Editing a minibinder against a GCN5-related N-acetyltransferase

The starting design is a helical minibinder of 67 residues, set against a GCN5-related N-acetyltransferase from Pseudomonadota.

Target: MDSTDATDPDDRPDRPRLTVGPVHDAELPALVALWQACNLVMPYNDPLDDIAFARGRSHSEVLVGRLDGRPVASVMAGHDGHRGWLYYVAVDPTCRQQGLGTDIVTAGEDWLRRHGVRKVLLMIRETNTAVKAFYEKVGYNAVPRVVMERWL

Starting design: MKKLSVEEMKEKIKDLSPKNRKIFEDLIDRYEKEGKLKDIKNPYYRQLYVALEVASKNPKIKEILKR

This is the structural model for those sequences.
């Protein structure tokens, strides 16, 4: 489901780094555009409703990663009182290969860790081998599970 | 995607609240000063162009940014 930077090879210590924090209202156009560019906006989901629902809560937040003040990455981090979850992990397609995927995932994990979460989960389409490889490289394990869903 | 002048970009967001209008205008002016608006293929130009379209045309975002 989530699109993310599939490769992130830049390990240089002097590479550009994200400034990460909660999304600001003035950044909403850029964030929606980022999610559109990463194919994270589905016809049945209004991204603004998802942002409004998740941001600024004790148990969830929408984080934006910025280079030079420009929103170029995002992660929605939240927990259900048990496990953490990452959604809407995105890196601007023009900024890939600069270590930013690792940066934004790390920021989401740090947010969850500060909120007492000890294990984080995410979902990847079975066919997306590049994204799977990215998460494995940063330390995630693929665990076989069936996800069951129902609209309420 | 059209090449927009600085004036045309600012026109798209003239109806935002004074606070939010200033944020966008400062960004537009900074990118112009930095030479990032010369070429429509520049990634800064491309992202800004789409953000201005979303800000000017999306009713929910317009409502938020008029506050």
């Amino acid at each position: 489901m989530d699109s993310t930077d599939a490769t992130d090879p830049d390990d240089r210590p002097d590479r550009p780094r994200l400034t990460v924090g909660p999304v600001h209202d003035a950044e909403l156009p850029a964030l929606v555009a980022l999610w559109q560019a990463c194919n994270l906006v589905m016809p049945y989901n209004d991204p603004l409703d998802d942002i409004a629902f998740a941001r600024g809560r004790s148990h969830s937040e929408v984080l934006v990663g910025r280079l030079d003040g420009r929103p170029v990455a995002s992660v929605m981090a939240g927990h259900d009182g048990h496990r953490g979850w990452l959604y809407y992990v995105a890196v601007d397609p023009t900024c890939r290969q600069q270590g930013l995927g690792t940066d934004i995932v790390t920021a989401g994990e740090d947010w969850l860790r500060r909120h007492g979460v000890r294990k984080v989960l995410l979902m990847i389409r079975e066919t997306n081998t590049a994204v799977k490889a990215f998460y494995e490289k940063v330390g995630y394990n693929a665990v076989p599970r069936v996800v069951m869903e129902r609209w309420l | 995607m059209k090449k927009l002048s600085v004036e045309e970009m600012k026109e798209k967001i003239k109806d935002l609240s004074p606070k939010n209008r200033k944020i966008f205008e400062d960004l537009i002016d900074r990118y112009e000063k930095e030479g990032k608006l010369k070429d429509i293929k520049n990634p800064y130009y491309r992202q800004l162009y789409v953000a201005l379209e979303v800000a000017s045309k999306n009713p929910k975002i317009k409502e938020i940014l008029k506050r």

The binder's second, third and fourth helices gather around the target helix bearing D25, A26, P29 and A33. Binder K60 pairs with target D46 and D49, while the third helix extends toward target R70 and T94. Every structure and binding effect here is a model's prediction, not a measurement.

Each variant is made from the current lead, at first the starting design, and compared with it. Edits always name binder residues.

What does Y44->Q + I61->L + I64->L do? Y44 rests on target R70, I61 on target P29 and L48, and I64 on target D25 and L28.

Prediction: Affinity is lower. Q44 and binder Q47 no longer lie against R70, while target L28 trades L64 for L61. Losing the aromatic ring beside the arginine may be part of the cost.

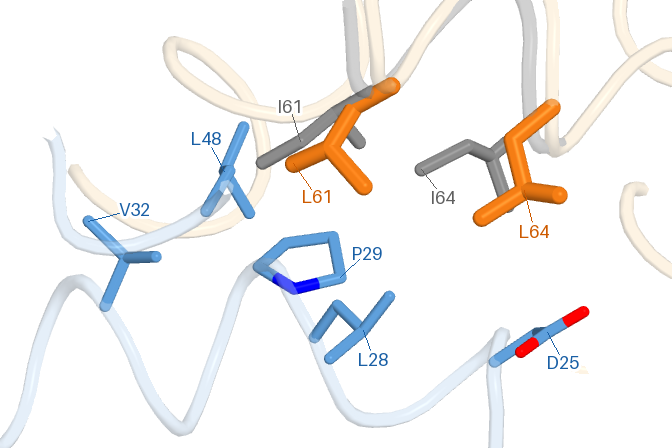
I61->L and I64->L near target D25, L28, P29 and L48, with old side chains gray, new ones orange and target residues blue. These views use one predicted model apiece and draw its polar contacts as dashes; the text follows the consensus of the predictions, so the two can differ.

What about N20->V + Y31->Q + V54->L? N20 grazes target A26, Y31 grazes target R70, and V54 sits on target P29.

Prediction: The set is expected to hurt. L54 adds target V32 and A33, but Q31 has no lasting contact and binder F24 leaves A26. The larger leucine may nudge the helices apart.

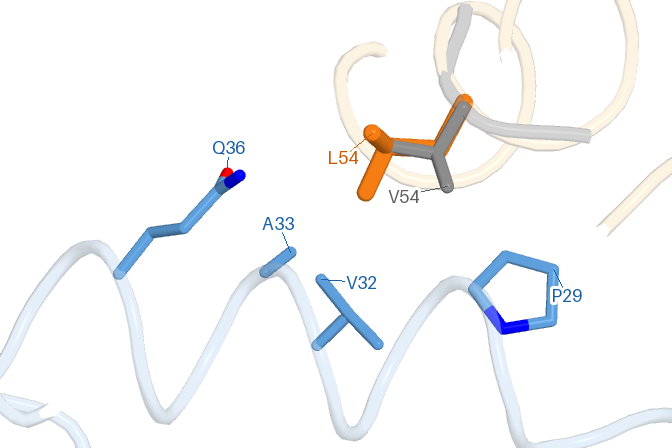
V54->L beside target P29, V32, A33 and Q36.

How does I13->V + Y31->L + V50->M fare? I13 has no steady target contact, Y31 brushes target R70, and V50 lies against target A33.

Prediction: This variant is predicted to bind better and becomes the current lead. M50 only skims target A33 and Q36, V13 and L31 hold no target contact, and binder F24 leaves target A26. The contacts do not explain the gain.

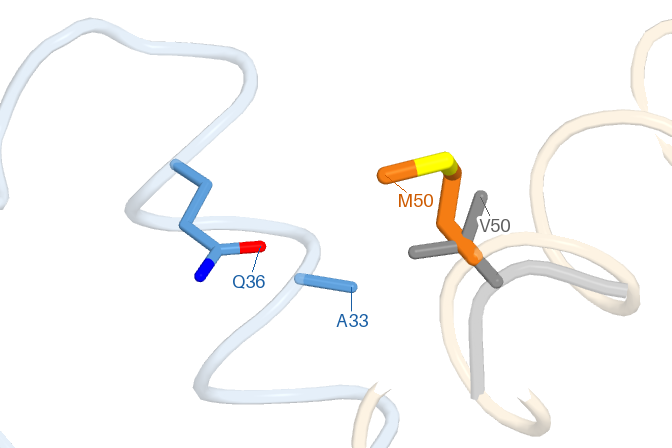
V50->M beside target A33 and Q36.

What follows from R46->Y + A51->F + I61->K? R46 just reaches target T94, A51 sits against target P29 and A30, and I61 meets target L28, P29 and L48.

Prediction: The complex is predicted to be greatly destabilized, and no reliable arrangement emerges. A ring in an alanine's space and a charge among nonpolar residues are both plausible causes.

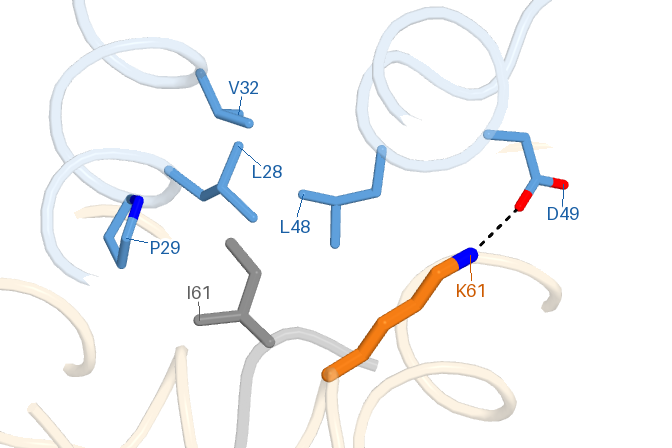
I61->K among target L28, P29, V32, L48 and D49.

What happens with L27->E + A55->I? L27 has no regular partner on the target, and A55 touches target P29.

Prediction: Affinity is higher, and both edits are kept. I55 stays on P29, E27 makes no steady contact, and binder I61 lets go of target L28. Isoleucine may cover the proline ring more fully, though its share cannot be separated out.

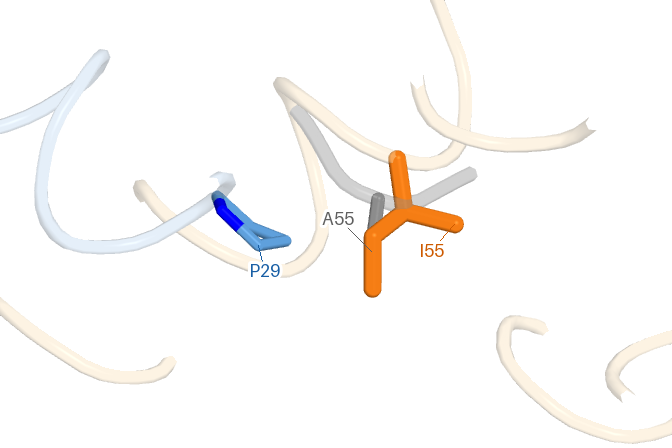
A55->I beside target P29.

And I40->P + Q47->R? I40 lies in a loop, clear of the target. Q47 leans on target R70 and hydrogen-bonds to the backbone of target P71.

Prediction: The pair is expected to help and joins the current lead. R47 lies along target V72 and D92, forming a salt bridge with D92 and a hydrogen bond to target T94. Binder E27 and E34 now pair with R70, although binder R30 brings a like charge close. Arginine's reach and charge probably suit the acidic site, while P40, still clear of the target, may stiffen its loop.

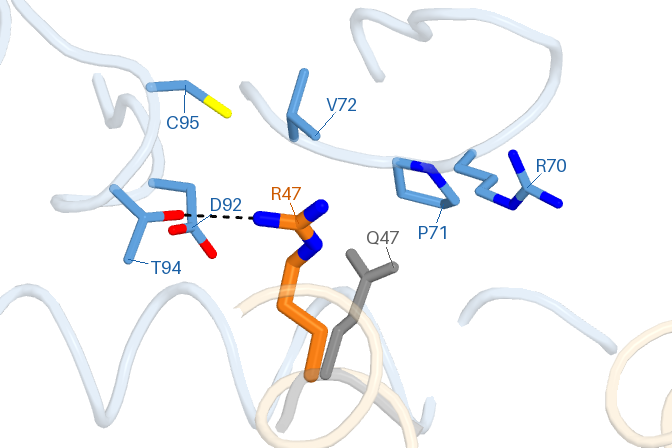
Q47->R near target R70, P71, V72, D92 and T94.

What comes of R47->N + K60->N? R47 engages target V72, D92 and T94, while K60 pairs with target D46 and D49 and touches target L48.

Prediction: Affinity is much lower. N47 hydrogen-bonds to target R70, which loses binder E27, and N60 merely brushes L48. Short, neutral side chains give up the salt bridges at both positions, a likely reason for the drop.

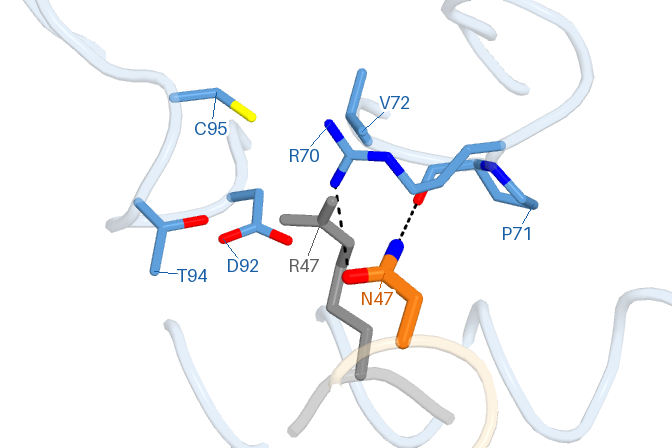
R47->N near target R70, V72, D92 and T94.

How about I55->M + L65->R? Both original residues touch target P29, and L65 also meets target D25.

Prediction: The variant is predicted to bind worse. The binder sits differently, with M55 on target V32 and L48 and R65 holding no contact. Removing nonpolar cover from P29 may let it slide.

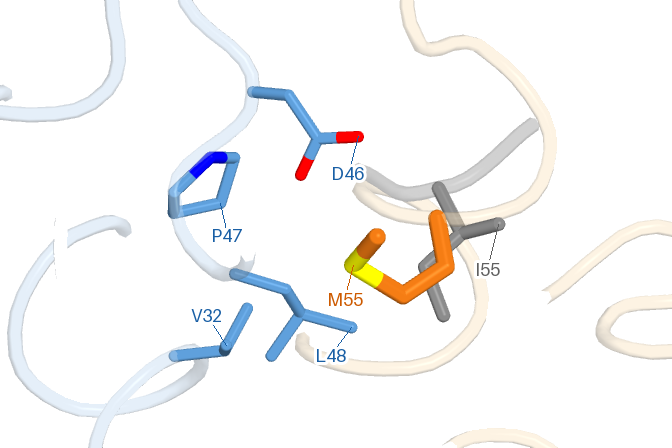
I55->M near target V32, D46, P47 and L48, with the old binder laid onto the new pose.

Where does R47->I + V54->I lead? R47 bonds with target D92 and T94, and V54 now touches target P29, V32 and A33.

Prediction: These edits are expected to hurt badly. I54 keeps the same partners, but I47 only skims its surroundings, and binder E34 parts from target R70. Isoleucine cannot replace arginine's polar bonds, which probably matters here.

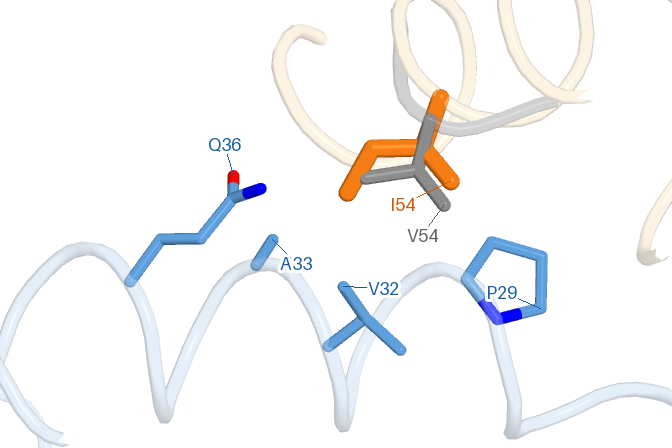
V54->I beside target P29, V32, A33 and Q36.

What is the effect of Y44->F + A51->R? Y44 lies on target R70, and A51 against target P29 and A30.

Prediction: They are predicted to destabilize the complex strongly. Both new residues keep those partners, but binder I23, F24 and E27 lose their holds on target A26, P29 and R70, respectively. The bulky R51 may wedge the second helix away.

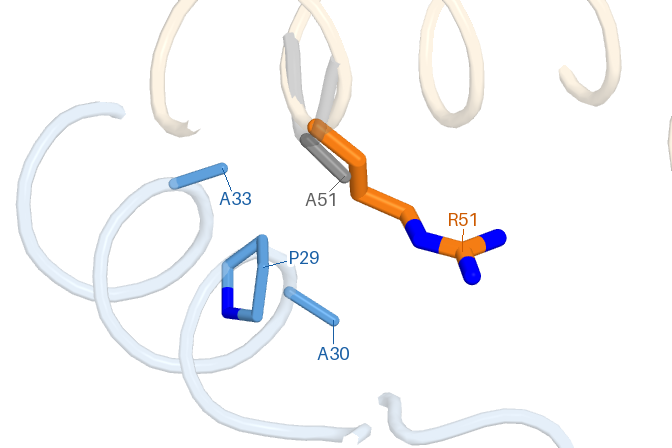
A51->R beside target P29, A30 and A33.

What of E34->W + Y44->W + L65->W? E34 pairs with target R70, Y44 rests on it, and L65 covers target D25 and P29.

Prediction: The variant is expected to bind far worse, and the model cannot place it with confidence. The large rings may not fit, and position 34 gives up its negative charge.

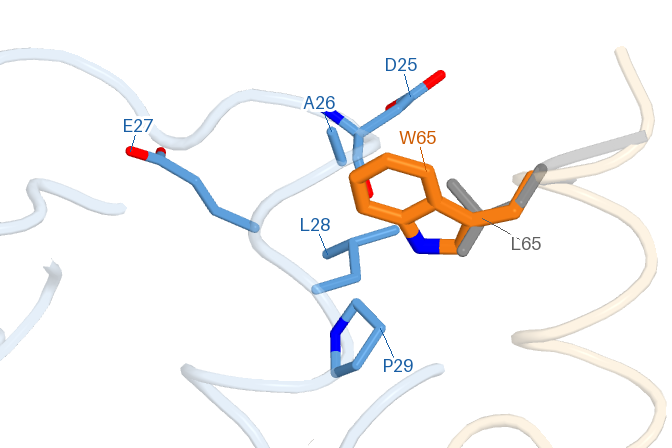
L65->W near target D25, A26, L28 and P29, with the variant laid onto the earlier design's pose.

What does N20->D + E27->D bring? N20 lightly touches target A26, and E27 lies against target R70 in a salt bridge.

Prediction: Affinity is about the same, and the current lead stays. D20 still grazes A26 and D27 retains the bridge, while R70 loses binder E34 and gains binder L31. Either acid appears workable at position 27.

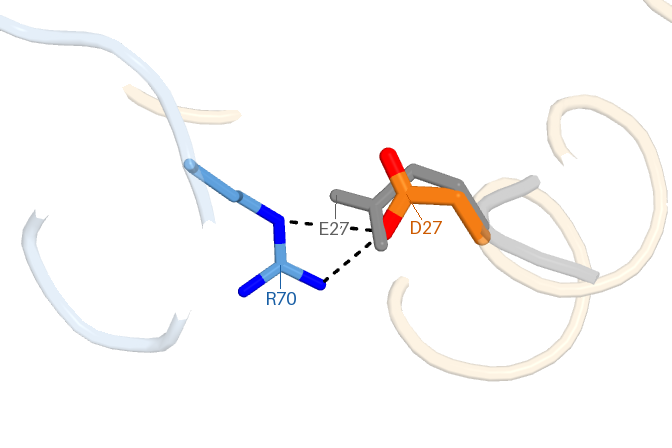
E27->D beside target R70.

How does R47->Q + L65->I turn out? R47 reaches target V72, D92 and T94, and L65 meets target D25 and P29.

Prediction: Affinity falls sharply. Q47 returns to target R70 and P71, binder E27 and E34 lose their bridges to R70, and I65 keeps only D25. Arginine at 47 may serve partly by leaving R70 free for those acids.

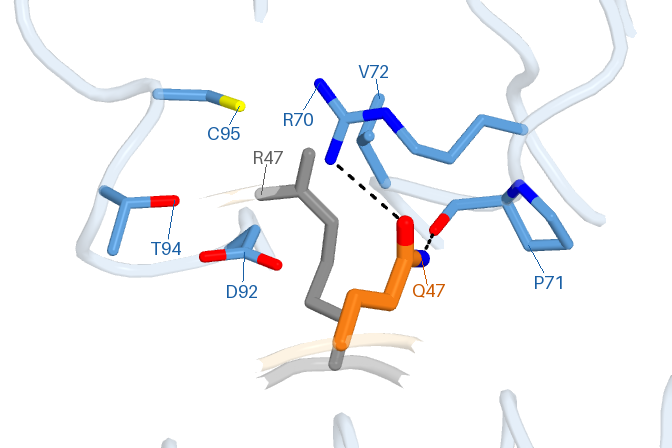
R47->Q near target R70, P71, D92 and T94.

What about L31->F + V54->M? L31 makes slight contact with target R70, and V54 nestles against target P29, V32 and A33.

Prediction: Binding is expected to be much worse. F31 settles on R70 and M54 keeps valine's partners, but binder E34 loses R70 and binder F24 shifts from P29 to target A26. Extra bulk at either site may displace the second helix.

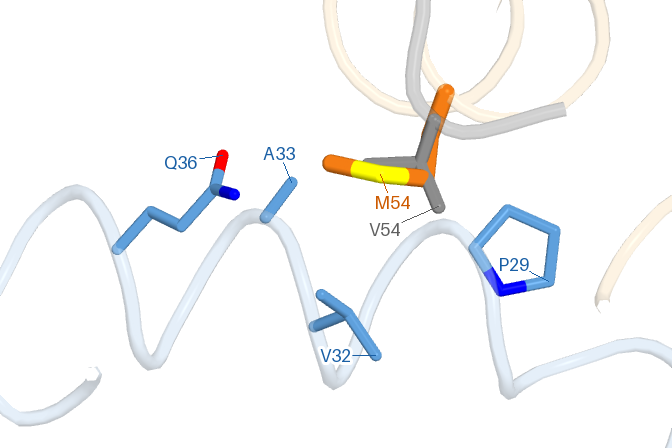
V54->M beside target P29, V32, A33 and Q36.

What happens with N20->D + N58->R? N20 brushes target A26, and N58, in a loop, brushes target L48.

Prediction: The pair is expected to hurt greatly. D20 still grazes A26, while R58 reaches target V32 and P47. Since N20->D appeared earlier in a neutral variant, suspicion falls on placing arginine's charge against nonpolar residues.

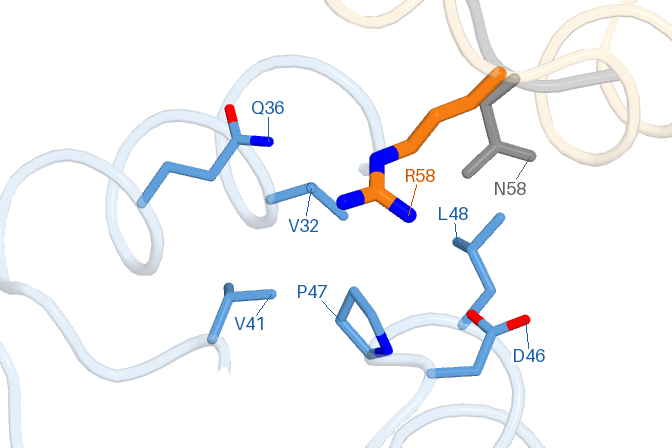
N58->R near target V32, D46, P47 and L48.

And F24->V + K60->H + I64->A? F24 touches target P29, K60 pairs with target D46 and D49, and I64 lies on target D25 and L28.

Prediction: Affinity is far lower, with no dependable pose. The smaller nonpolar residues probably leave gaps, and histidine, shorter and mostly neutral, is a poor substitute for lysine.

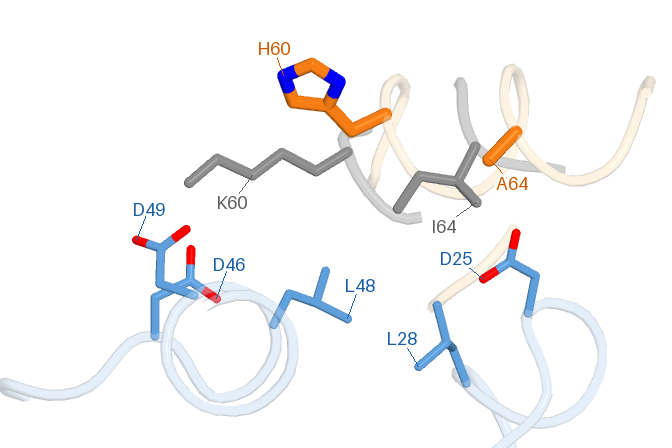
K60->H and I64->A near target D25, L28, D46, L48 and D49.

How does L31->M + A51->R fare? L31 skims target R70, and A51 faces target P29 and A30.

Prediction: The complex is predicted to be much less stable. M31 has no steady contact, and R51 stays on P29 and A30. Binder I23, F24 and E27 lose the same contacts as in the other A51->R variant, pointing to crowding by the arginine.

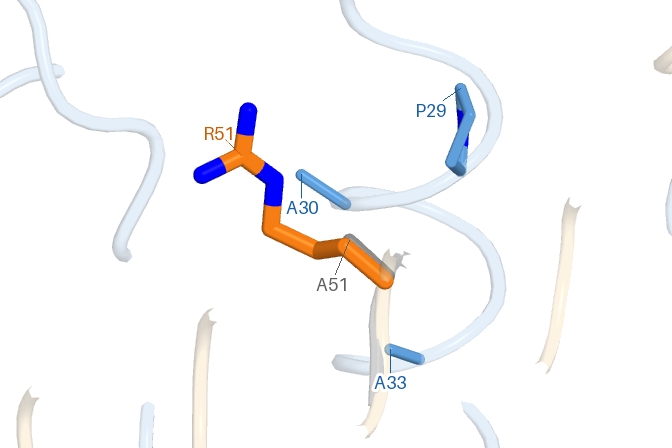
A51->R against target P29, A30 and A33.

What follows from R47->K + N58->K + L65->V? R47 engages target V72, D92 and T94, N58 grazes target L48, and L65 touches target D25 and P29.

Prediction: This variant is predicted to bind far worse. The pose changes, and neither K58 nor V65 holds a contact. K47 retains the D92 bridge but not V72 or T94, so charge alone may be insufficient, although the other edits could be responsible.

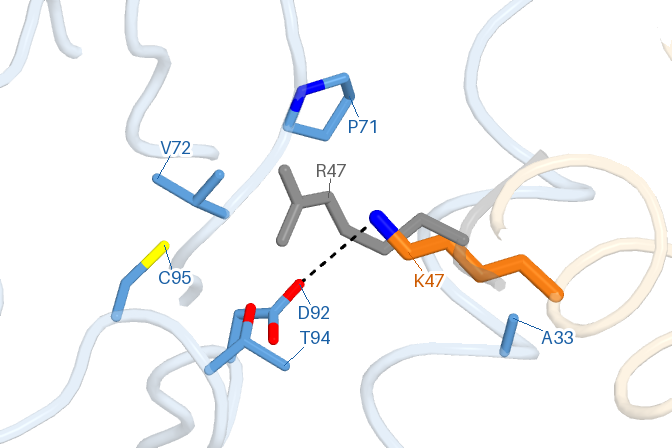
R47->K near target V72, D92 and T94.

The best design overall is the current lead, carrying I13->V + L27->E + Y31->L + I40->P + Q47->R + V50->M + A55->I. It is predicted to bind far better than the start, with a confidently modelled interface.

Final design: MKKLSVEEMKEKVKDLSPKNRKIFEDEIDRLEKEGKLKDPKNPYYRRLYMALEVISKNPKIKEILKR

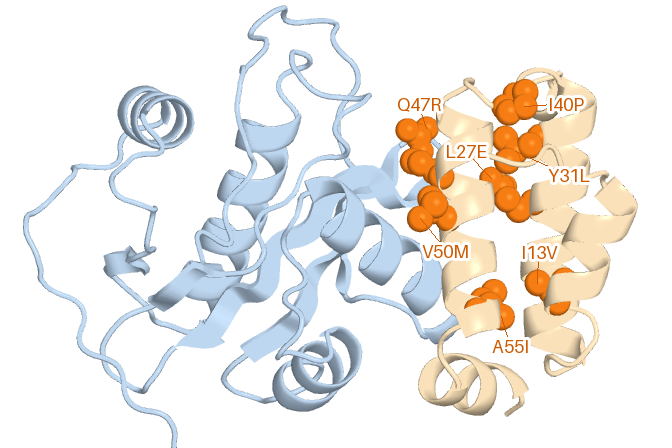
The whole final complex, with the target pale blue, the binder pale orange and side chains that differ from the start as orange spheres.

What does this target want from a binder? The predictions favor closely fitted nonpolar cover around target P29, from binder F24, A51, V54, I55, I61 and L65, with I23 and I64 alongside. Around that core they favor matched charges: binder R47 for target D92 and T94, binder K60 for target D46 and D49, and acids at binder 27 and 34 for target R70, which binder Y44 also touches.

They disfavor enlarging binder 51 or 54, putting a positive charge at 58 or 61, and replacing R47, K60 or L65. Every variant combines edits, so these preferences are inferences from recurring patterns and modelled contacts.